Our target is an ester cyclase from Ktedonobacterales, or possibly one domain of it, and our binder is a nanobody of 122 residues.

The target sequence: MKKSELVRLLYEEVLNKGRLELLDELFAAQFVDHSTPEQPCGPAGVRQYIEELRRGFPDLRVVVEDVITEGEKLVVRTTWQGTHLGLYEGHEPDGRQALRSMIQIFVVRDGRLSEEWNEGEGLLDS

The starting nanobody: EVQLQASGGGLVQAGGSLRLSCAASGSSFDIFGWAWYRQSPGKERELVAKSNDISTKYADSVKGRFTISNDAAKNTVDLQMNSLKPEDTAVYYCNALLWIEDDDDDDVGNVWGQGTQVTVSS

Here is the predicted structure of the unmutated complex.
């Protein structure tokens, strides 16, 4: 899968529309998010993360601001926004709006996302 | 290789309107984001408007007066500028984010047009 298709499907279809059935096509079976060491490897860990995120912020919207490519590396700078309307990371919802910048660095192998690092504040950080 | 050509600048009286246009040309590209920036003498380049498939954003100083729009079939972006003020005087630049196919993979290009002068007289 080309990097353009990976970006389109991950952000537009999965994160913004909740099409979690696409995760097996997007992520390698041994995918690791190095910035979230407790996450189970592969699509199952990604599903768990996104399900929790969308439960906490059912109006979640991610905007792709910038994309940089170099060899196997795919870097995506994004803006994340939503309203805290559900339980998230052990915190009851307070109706506060969140707006955060994130940078995600991926390694792409065999047309799938294989590794990730990310930087930015969490949606509940002040 | 991909090139952007901006046009539509000029001299206009305060309160008037201008429409800037920017066209992309080249081979094997797919644009996923457009922006307009401007630069006044002695100042840093600032974002005026940006648009992608998901959202549109404007600088506070132009909200309600300027409208960004694009035509995917023509690979063009426009900036409609109404109620122009002398402080809108600047060189305006278009910018595109695009996928470029090269060999067996795709890469991201970030391409800038040449500036077009907009001068608003009192």
């Amino acid at each position: 899968m080309k990097k353009s298709e990976l970006v389109r499907l991950l952000y537009e279809e999965v994160l913004n529309k909740g099409r979690l059935e696409l995760l097996d096509e997007l992520f390698a079976a041994q995918f690791v998010d190095h910035s979230t060491p407790e996450q189970p490897c592969g699509p199952a860990g990604v599903r768990q993360y996104i399900e929790e995120l969308r439960r906490g912020f059912p109006d979640l919207r991610v905007v792709v601001e910038d994309v940089i490519t170099e060899g196997e590396k795919l870097v995506v700078r994004t803006t994340w926004q939503g309203t805290h309307l559900g339980l998230y990371e052990g915190h009851e919802p307070d109706g506060r709006q969140a707006l955060r910048s994130m940078i995600q660095i991926f390694v792409v192998r065999d047309g799938r996302l294989s590794e990730e690092w990310n930087e930015g504040e969490g949606l509940l950080d002040s | 290789e991909v090139q952007l050509q901006a046009s539509g600048g000029g001299l206009v009286q305060a309160g008037g309107s201008l429409r800037l246009s920017c066209a992309a040309s080249g081979s094997s590209f797919d644009i996923f984001g457009w922006a307009w920036y401007r630069q006044s003498p002695g100042k840093e380049r600032e974002l005026v408007a940006k648009s992608n498939d998901i959202s549109t954003k404007y600088a506070d100083s132009v909200k309600g007066r300027f409208t960004i729009s694009n035509d995917a079939a023509k690979n063009t972006v426009d900036l409609q500028m109404n109620s122009l003020k002398p402080e809108d005087t600047a060189v305006y630049y278009c910018n595109a984010l695009l996928w470029i196919e090269d060999d067996d993979d795709d890469d991201v290009g970030n391409v800038w047009g040449q500036g077009t002068q907009v001068t608003v007289s009192s």

We number sequentially along each chain, without an antibody numbering scheme. The site on the target combines K2, the helical residues K3, S4, V7 and E12, and a strand running from V63 to T69, with L74 and R77 nearby. At the outset, the nanobody's CDR2 meets the V63 end of that strand, CDR1 touches V67, and CDR3 reaches from T69 to the lysines.

Every structure and outcome here is a computer prediction, and none has been measured. Each candidate is built on, and compared with, the best design so far, which we call the reference.

## Candidate 1: F32K/D106S

Were the binder to take on F32K/D106S, the predicted result would be a large loss of binding. In the reference, F32 in CDR1 rests on the target's V67, while D106 in CDR3 lies against the target's K2 and K3 and hydrogen-bonds to S4 and the K3 and S4 backbone. The candidate has no reliable placement. A charge beside a valine could be costly, as could losing an acid beside lysines, and we cannot separate the two.

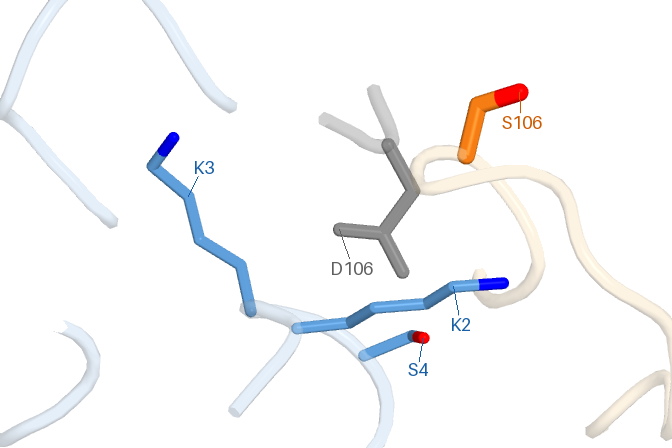
D106S beside the target's K2, K3 and S4, with the old side chain gray, the new one orange and target residues blue. Here and below, any dashes link polar atoms that lie close in one sampled model; only those that persist from model to model count as bonds in the text.

## Candidate 2: K50R/W99Q

There is reason to expect that K50R/W99Q makes binding much weaker. K50 in CDR2 forms a salt bridge with the target's E65, and W99 in CDR3 spreads across the target's K3, S4, V7, V67 and T69. Again, no trustworthy complex emerges. Arginine keeps the charge, whereas glutamine gives up a broad aromatic face, so suspicion falls on position 99, though this pair cannot prove it.

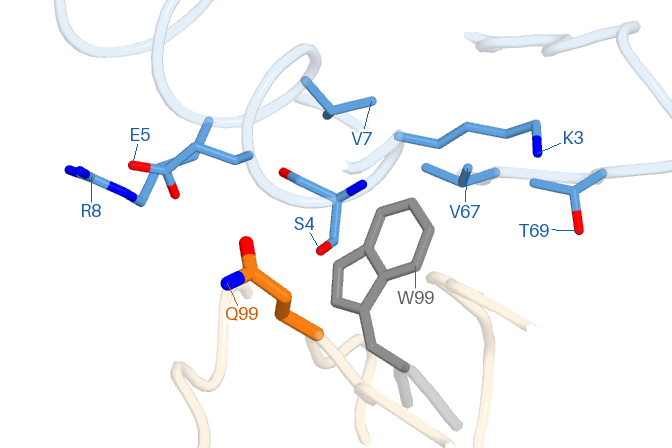
W99Q among target residues including K3, S4, V7, V67 and T69.

## Candidate 3: I31V/V108A

Variant I31V/V108A behaves in the model as a greatly improved binder. Position 31 in CDR1 has no lasting contact before or after. In CDR3, V108 touched the target's V67 and made a backbone hydrogen bond to T69; alanine keeps both and also nestles against I68 and T69. Meanwhile, the binder's S55 reaches the target's V63, and its K57 pairs with E65. Perhaps the smaller side chain lets the binder settle closer, although neither substitution is tested alone. This becomes the reference.

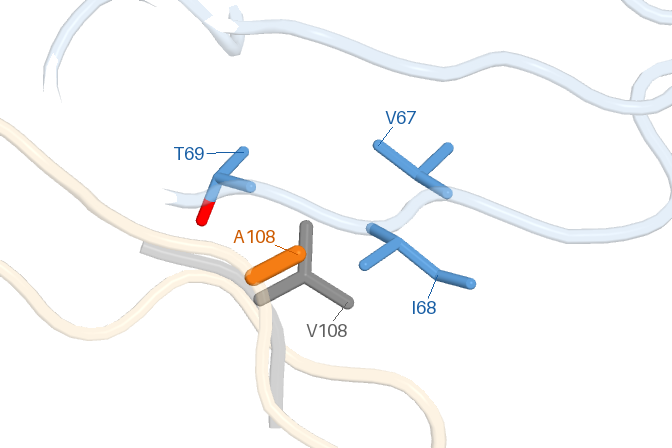
V108A against the target's V67, I68 and T69.

## Candidate 4: K57H/E101L

Variant K57H/E101L, assessed against the target, shows a predicted gain in affinity. That is surprising, because K57 in CDR2 gives up its salt bridge to the target's E65, E101 in CDR3 gives up one to K2, and neither replacement holds a contact.

Look at the neighbors, though. The binder's D102 gains a backbone hydrogen bond to the target's K2, and D105 now touches K2 and bonds to the K3 backbone, while D106 loses its bonds to the K3 and S4 backbone. This rearrangement may outweigh the lost bridges. We carry both substitutions forward.

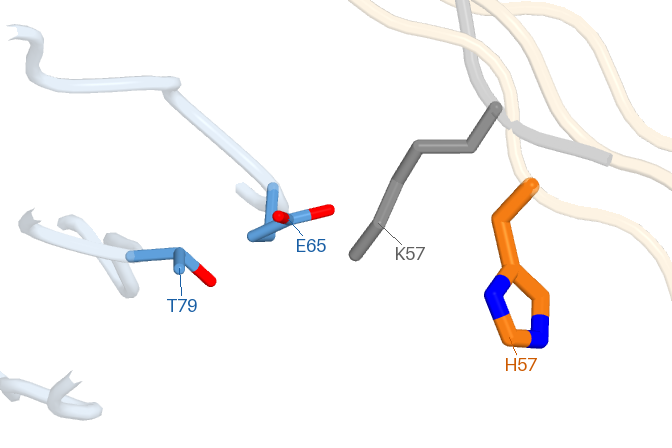
K57H near the target's E65 and T79.

## Candidate 5: D105N

Here's what D105N does to this binder: it lowers predicted affinity. D105 lay against the target's K2 and K3, with a salt bridge to K3 and a hydrogen bond to its backbone. Asparagine manages only a hydrogen bond to K3, and the binder's A108 slips off the target's I68. Since the two side chains are nearly the same shape, the negative charge is probably what matters.

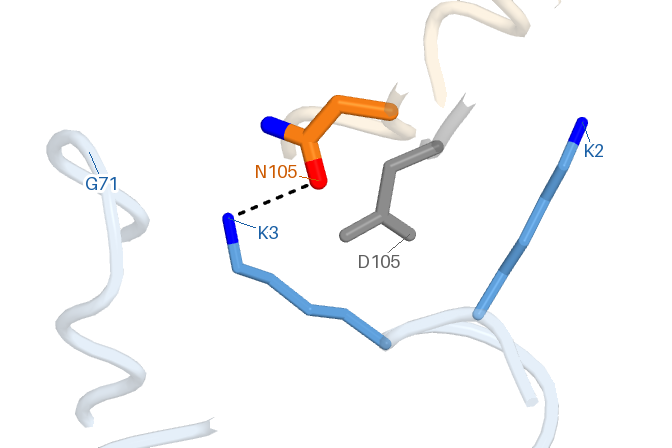
D105N with the target's K2, K3 and G71.

## Candidate 6: L97Y/D105P

With L97Y/D105P, the binder would be expected to lose much of its binding. In CDR3, L97 only grazed the target's E65 and D66, and tyrosine makes fuller contact with D66. But proline at 105 scarcely reaches the target's K3, and the binder's D102 and D106 lose their hydrogen bond and salt bridge, respectively, to K2, though other hydrogen bonds form nearby. Losing the acid at 105, and perhaps stiffening the loop, is a plausible cause; tyrosine's share is unknown.

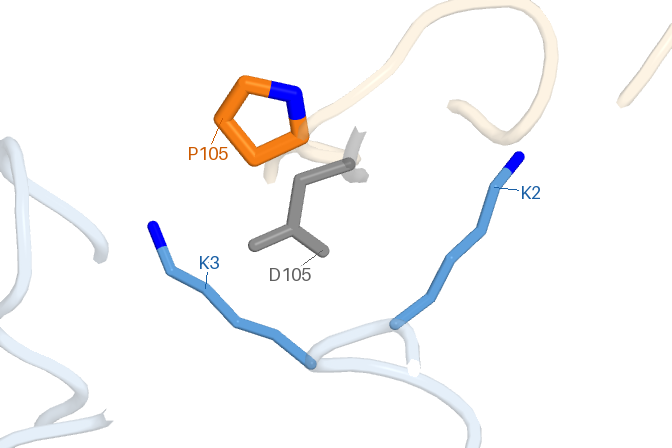
D105P beside the target's K2 and K3.

## Candidate 7: I54D

We have reason to expect that I54D makes binding stronger. I54 in CDR2 leaned on the target's R61 and V63, while aspartate has no persistent partner, not even that arginine. The gains come elsewhere: the binder's F32 and L97 settle onto the target's D66, and N52 adds a hydrogen bond to the E65 backbone. Removing a bulky contact may let the binder sit better along the strand. This is our new reference.

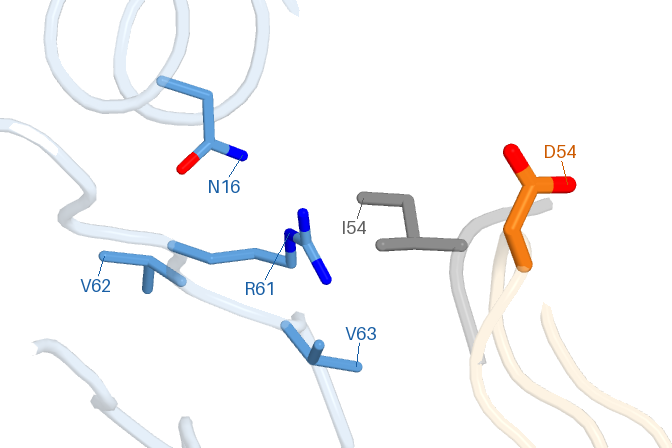
I54D near the target's N16, R61, V62 and V63.

## Candidate 8: N52D/W99F

Variant N52D/W99F comes out of the calculation as a badly compromised binder. N52 in CDR2 hydrogen-bonded to the backbone of the target's V64 and E65; aspartate, which lacks the amide's hydrogen-bond donor, merely brushes V63. Phenylalanine at 99 retains the target's S4, V7 and V67 but loses K3 and T69. CDR1 trades the target's D66 and V67 for V7 and R8. Either substitution could have loosened the hold on the strand.

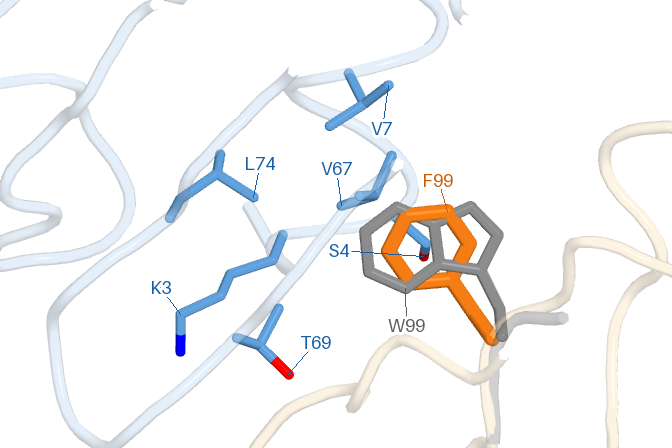
W99F among the target's K3, S4, V7, V67, T69 and L74.

## Candidate 9: W99T

For variant W99T, the computed verdict is a large loss in affinity. Here position 99 changes alone. Tryptophan spanned the target's helix, at K3, S4 and V7, and its strand, at V67 and T69. With threonine, the model finds no convincing way to dock the binder. A small side chain presumably cannot cover both surfaces.

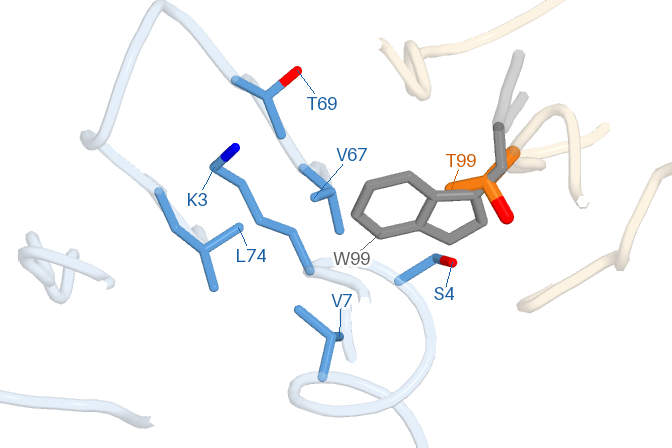
W99T with the target's K3, S4, V7, V67, T69 and L74.

## Candidate 10: K50R/D53M

Here's what K50R/D53M does in the prediction: it leaves affinity about unchanged. Arginine at 50 loses the salt bridge to the target's E65, but is also no longer close to the like-charged R77. In CDR2, D53 sat near another acid, the target's E12; methionine removes that pairing and lies against E12, V63 and V64. The effects may cancel, or both may be small. We keep the reference, noting that K50R can be tolerated, which points further toward W99Q in candidate 2.

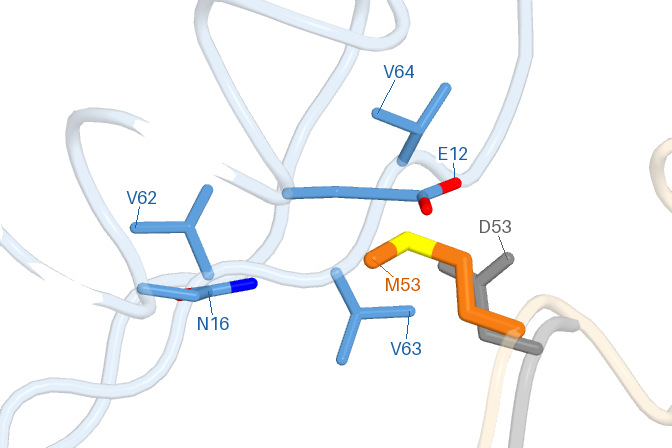
D53M beside target residues including E12, V63 and V64.

## Candidate 11: W99I/D105A

Were we to introduce W99I/D105A, we would expect a severe loss of binding. The substitutions remove the ring that joins the target's helix and strand, along with the acid paired with its K3, and no dependable pose remains. Isoleucine is hydrophobic but much smaller than tryptophan. Both positions have proved sensitive alone, so both may contribute.

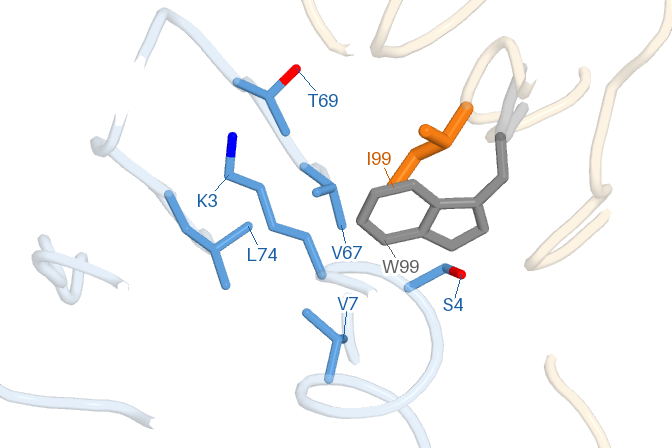
W99I facing the target's K3, S4, V7, V67, T69 and L74.

## Candidate 12: L97N/D102N

There is reason to expect that L97N/D102N makes binding neither appreciably stronger nor weaker. Position 97 exchanges contact with the target's D66 for a hydrogen bond to the E65 backbone. Position 102 keeps its hydrogen bond to the target's K2, and the binder's D103 adds another. Because 102 bonds through its own backbone, its charge may be dispensable. The reference stays.

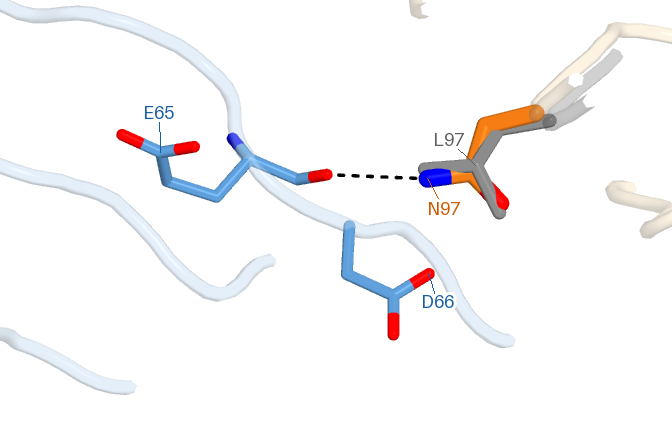
L97N next to the target's E65 and D66.

## Candidate 13: W99F/A108V

Variant W99F/A108V is modelled as a far poorer binder. Of tryptophan's partners on the target, phenylalanine keeps only S4 and V67. Valine at 108 still touches the target's V67 but loses I68 and the backbone hydrogen bond to T69. The whole pose shifts, with CDR1 again drifting toward the target's R8. Valine made that T69 bond in the starting design, so its bulk alone is unlikely to explain everything.

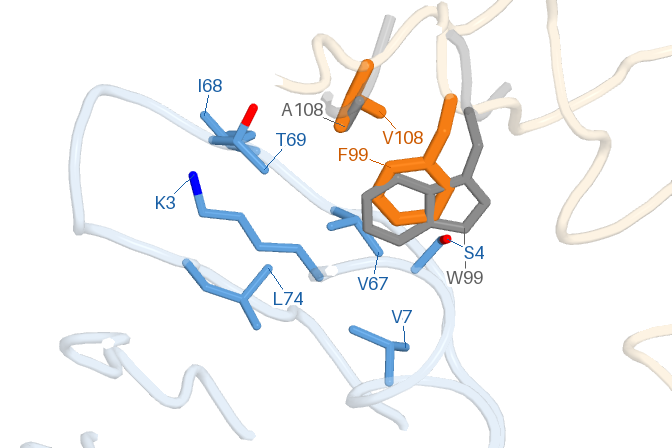
W99F/A108V with target residues including S4, V7, V67, I68 and T69.

## Candidate 14: D102S/D105R

Variant D102S/D105R, set against the target, gives a steep drop in predicted affinity. D102 bonded to the target's K2, and D105 gripped K2 and K3; neither replacement keeps a stable contact. The binder also lets go of the target's D66 and I68. Arginine brings positive charge toward the lysines, so repulsion is a reasonable inference, though serine may play a part.

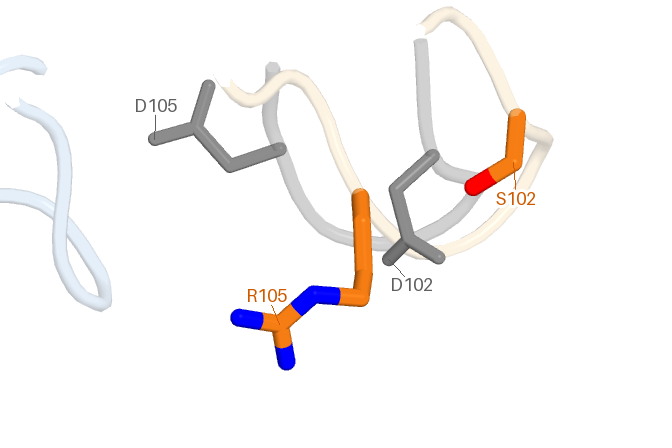
D102S/D105R, with the old binder laid onto the new pose and no target residue close enough to draw.

## Candidate 15: W99D/D107L

Here's what W99D/D107L is predicted to do: it lowers affinity sharply. Aspartate puts a small, charged group where tryptophan covered the target's V7 and V67, and leucine's side chain cannot make the hydrogen bond that D107 offered the target's T69. The complex can no longer be placed with confidence. Given how sensitive position 99 is, we learn little about 107.

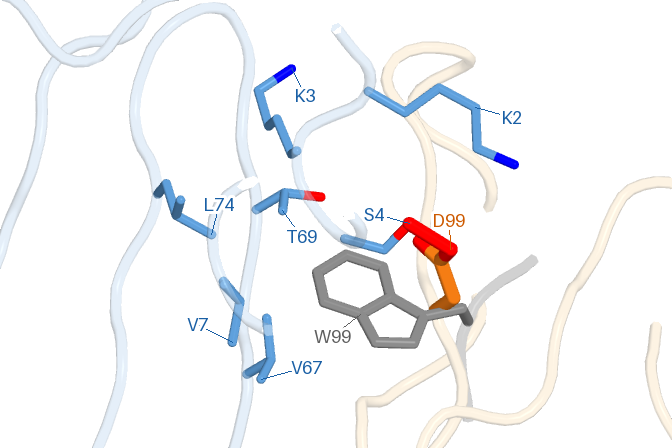
W99D among target residues including K3, S4, V7, V67 and T69.

## Candidate 16: L97V

Were the binder to adopt L97V, the model suggests essentially no change in binding. Leucine rested on the target's D66; the shorter valine only skims E65 and D66, while the binder's F32 picks up the target's V64. Together with the asparagine result, this suggests that leucine's contact contributes little. We retain the reference.

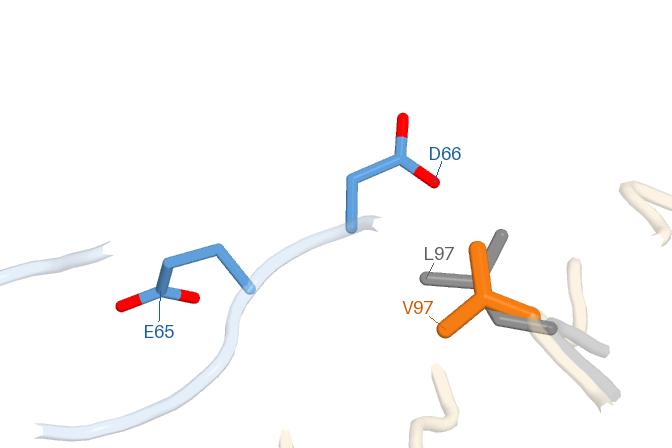
L97V beside the target's E65 and D66.

## Candidate 17: N52Y/A108Y

We can expect N52Y/A108Y to make binding far weaker. Tyrosine at 52 lies against the target's E12, V63 and V64, but forfeits asparagine's hydrogen bonds to the strand backbone. Tyrosine at 108 keeps the target's V67 and bonds to D66, yet loses I68 and the bond to T69. The binder's F32 also leaves D66 and V67. Large rings may disrupt the close fit along the strand, though we cannot say which does more harm.

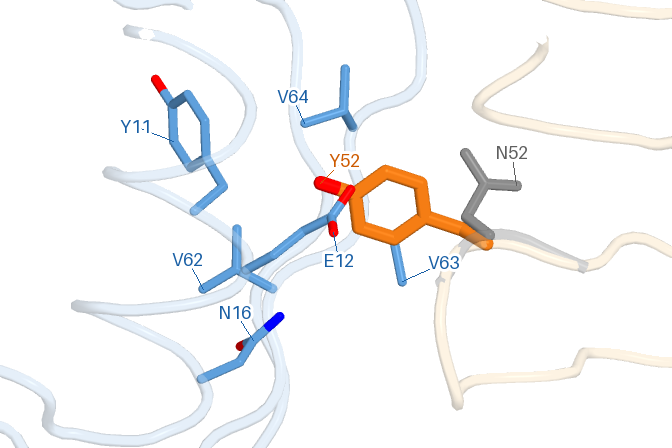
N52Y near the target's E12, V63 and V64, with the old binder laid onto the new pose.

## Candidate 18: S55N/D106R

Variant S55N/D106R behaves, in prediction, as a heavily impaired binder. S55 in CDR2 touched the target's V63, while D106 made a salt bridge with the target's K2 and a hydrogen bond to S4. The candidate yields no credible pose. Reversing the charge beside a lysine is the likelier cause, but the larger residue at 55 is not cleared.

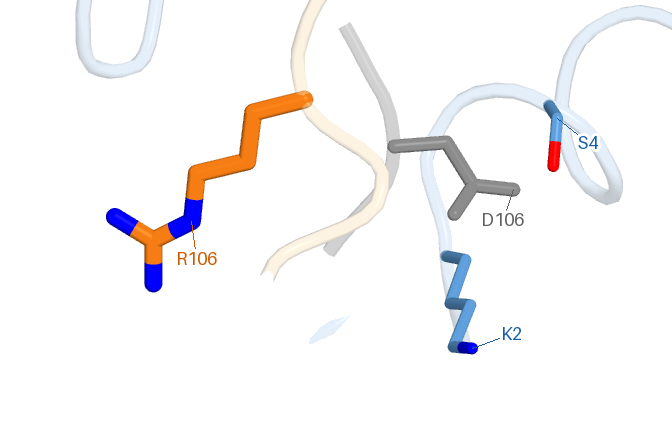
D106R beside the target's K2 and S4.

## What the target asks of a binder

Our best design is candidate 7, which carries I31V/I54D/K57H/E101L/V108A. It is predicted to bind far better than the start, with a confidently modelled interface.

Its sequence: EVQLQASGGGLVQAGGSLRLSCAASGSSFDVFGWAWYRQSPGKERELVAKSNDDSTHYADSVKGRFTISNDAAKNTVDLQMNSLKPEDTAVYYCNALLWILDDDDDDAGNVWGQGTQVTVSS

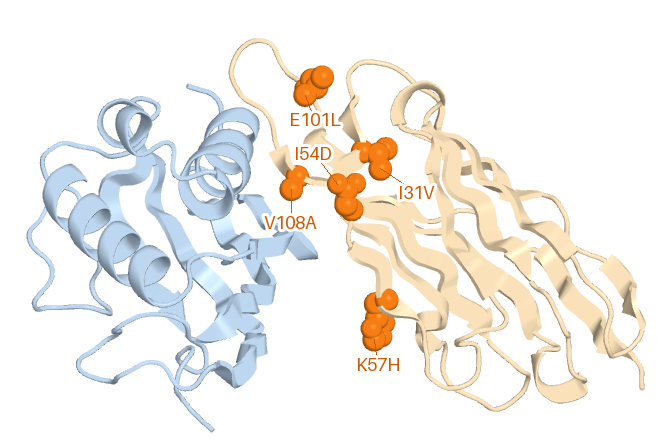
The final complex, with the target pale blue, the binder pale orange and side chains that differ from the start as orange spheres.

Above all, the predictions favor tryptophan at binder position 99, spanning the target's helix and strand. Every candidate that replaces it fares far worse, even with phenylalanine, although only threonine is tested alone. They also favor acids facing the target's K2 and K3: clearly at binder position 105, and probably at 106.

Along the target's strand, they favor a close fit, with the binder's N52 hydrogen-bonding to the V64 and E65 backbone, F32 covering D66 and V67, and a small A108 bonding to T69. The evidence for these comes from paired substitutions. At binder position 54, aspartate is preferred to isoleucine despite making no steady contact. Position 97 accepts several side chains, and the salt bridges from 57 and 101 appear expendable.

What the predictions argue against is shrinking W99, neutralizing or reversing the acids at 105 and 106, and trading hydrogen bonds along the strand for bulky rings at 52 and 108.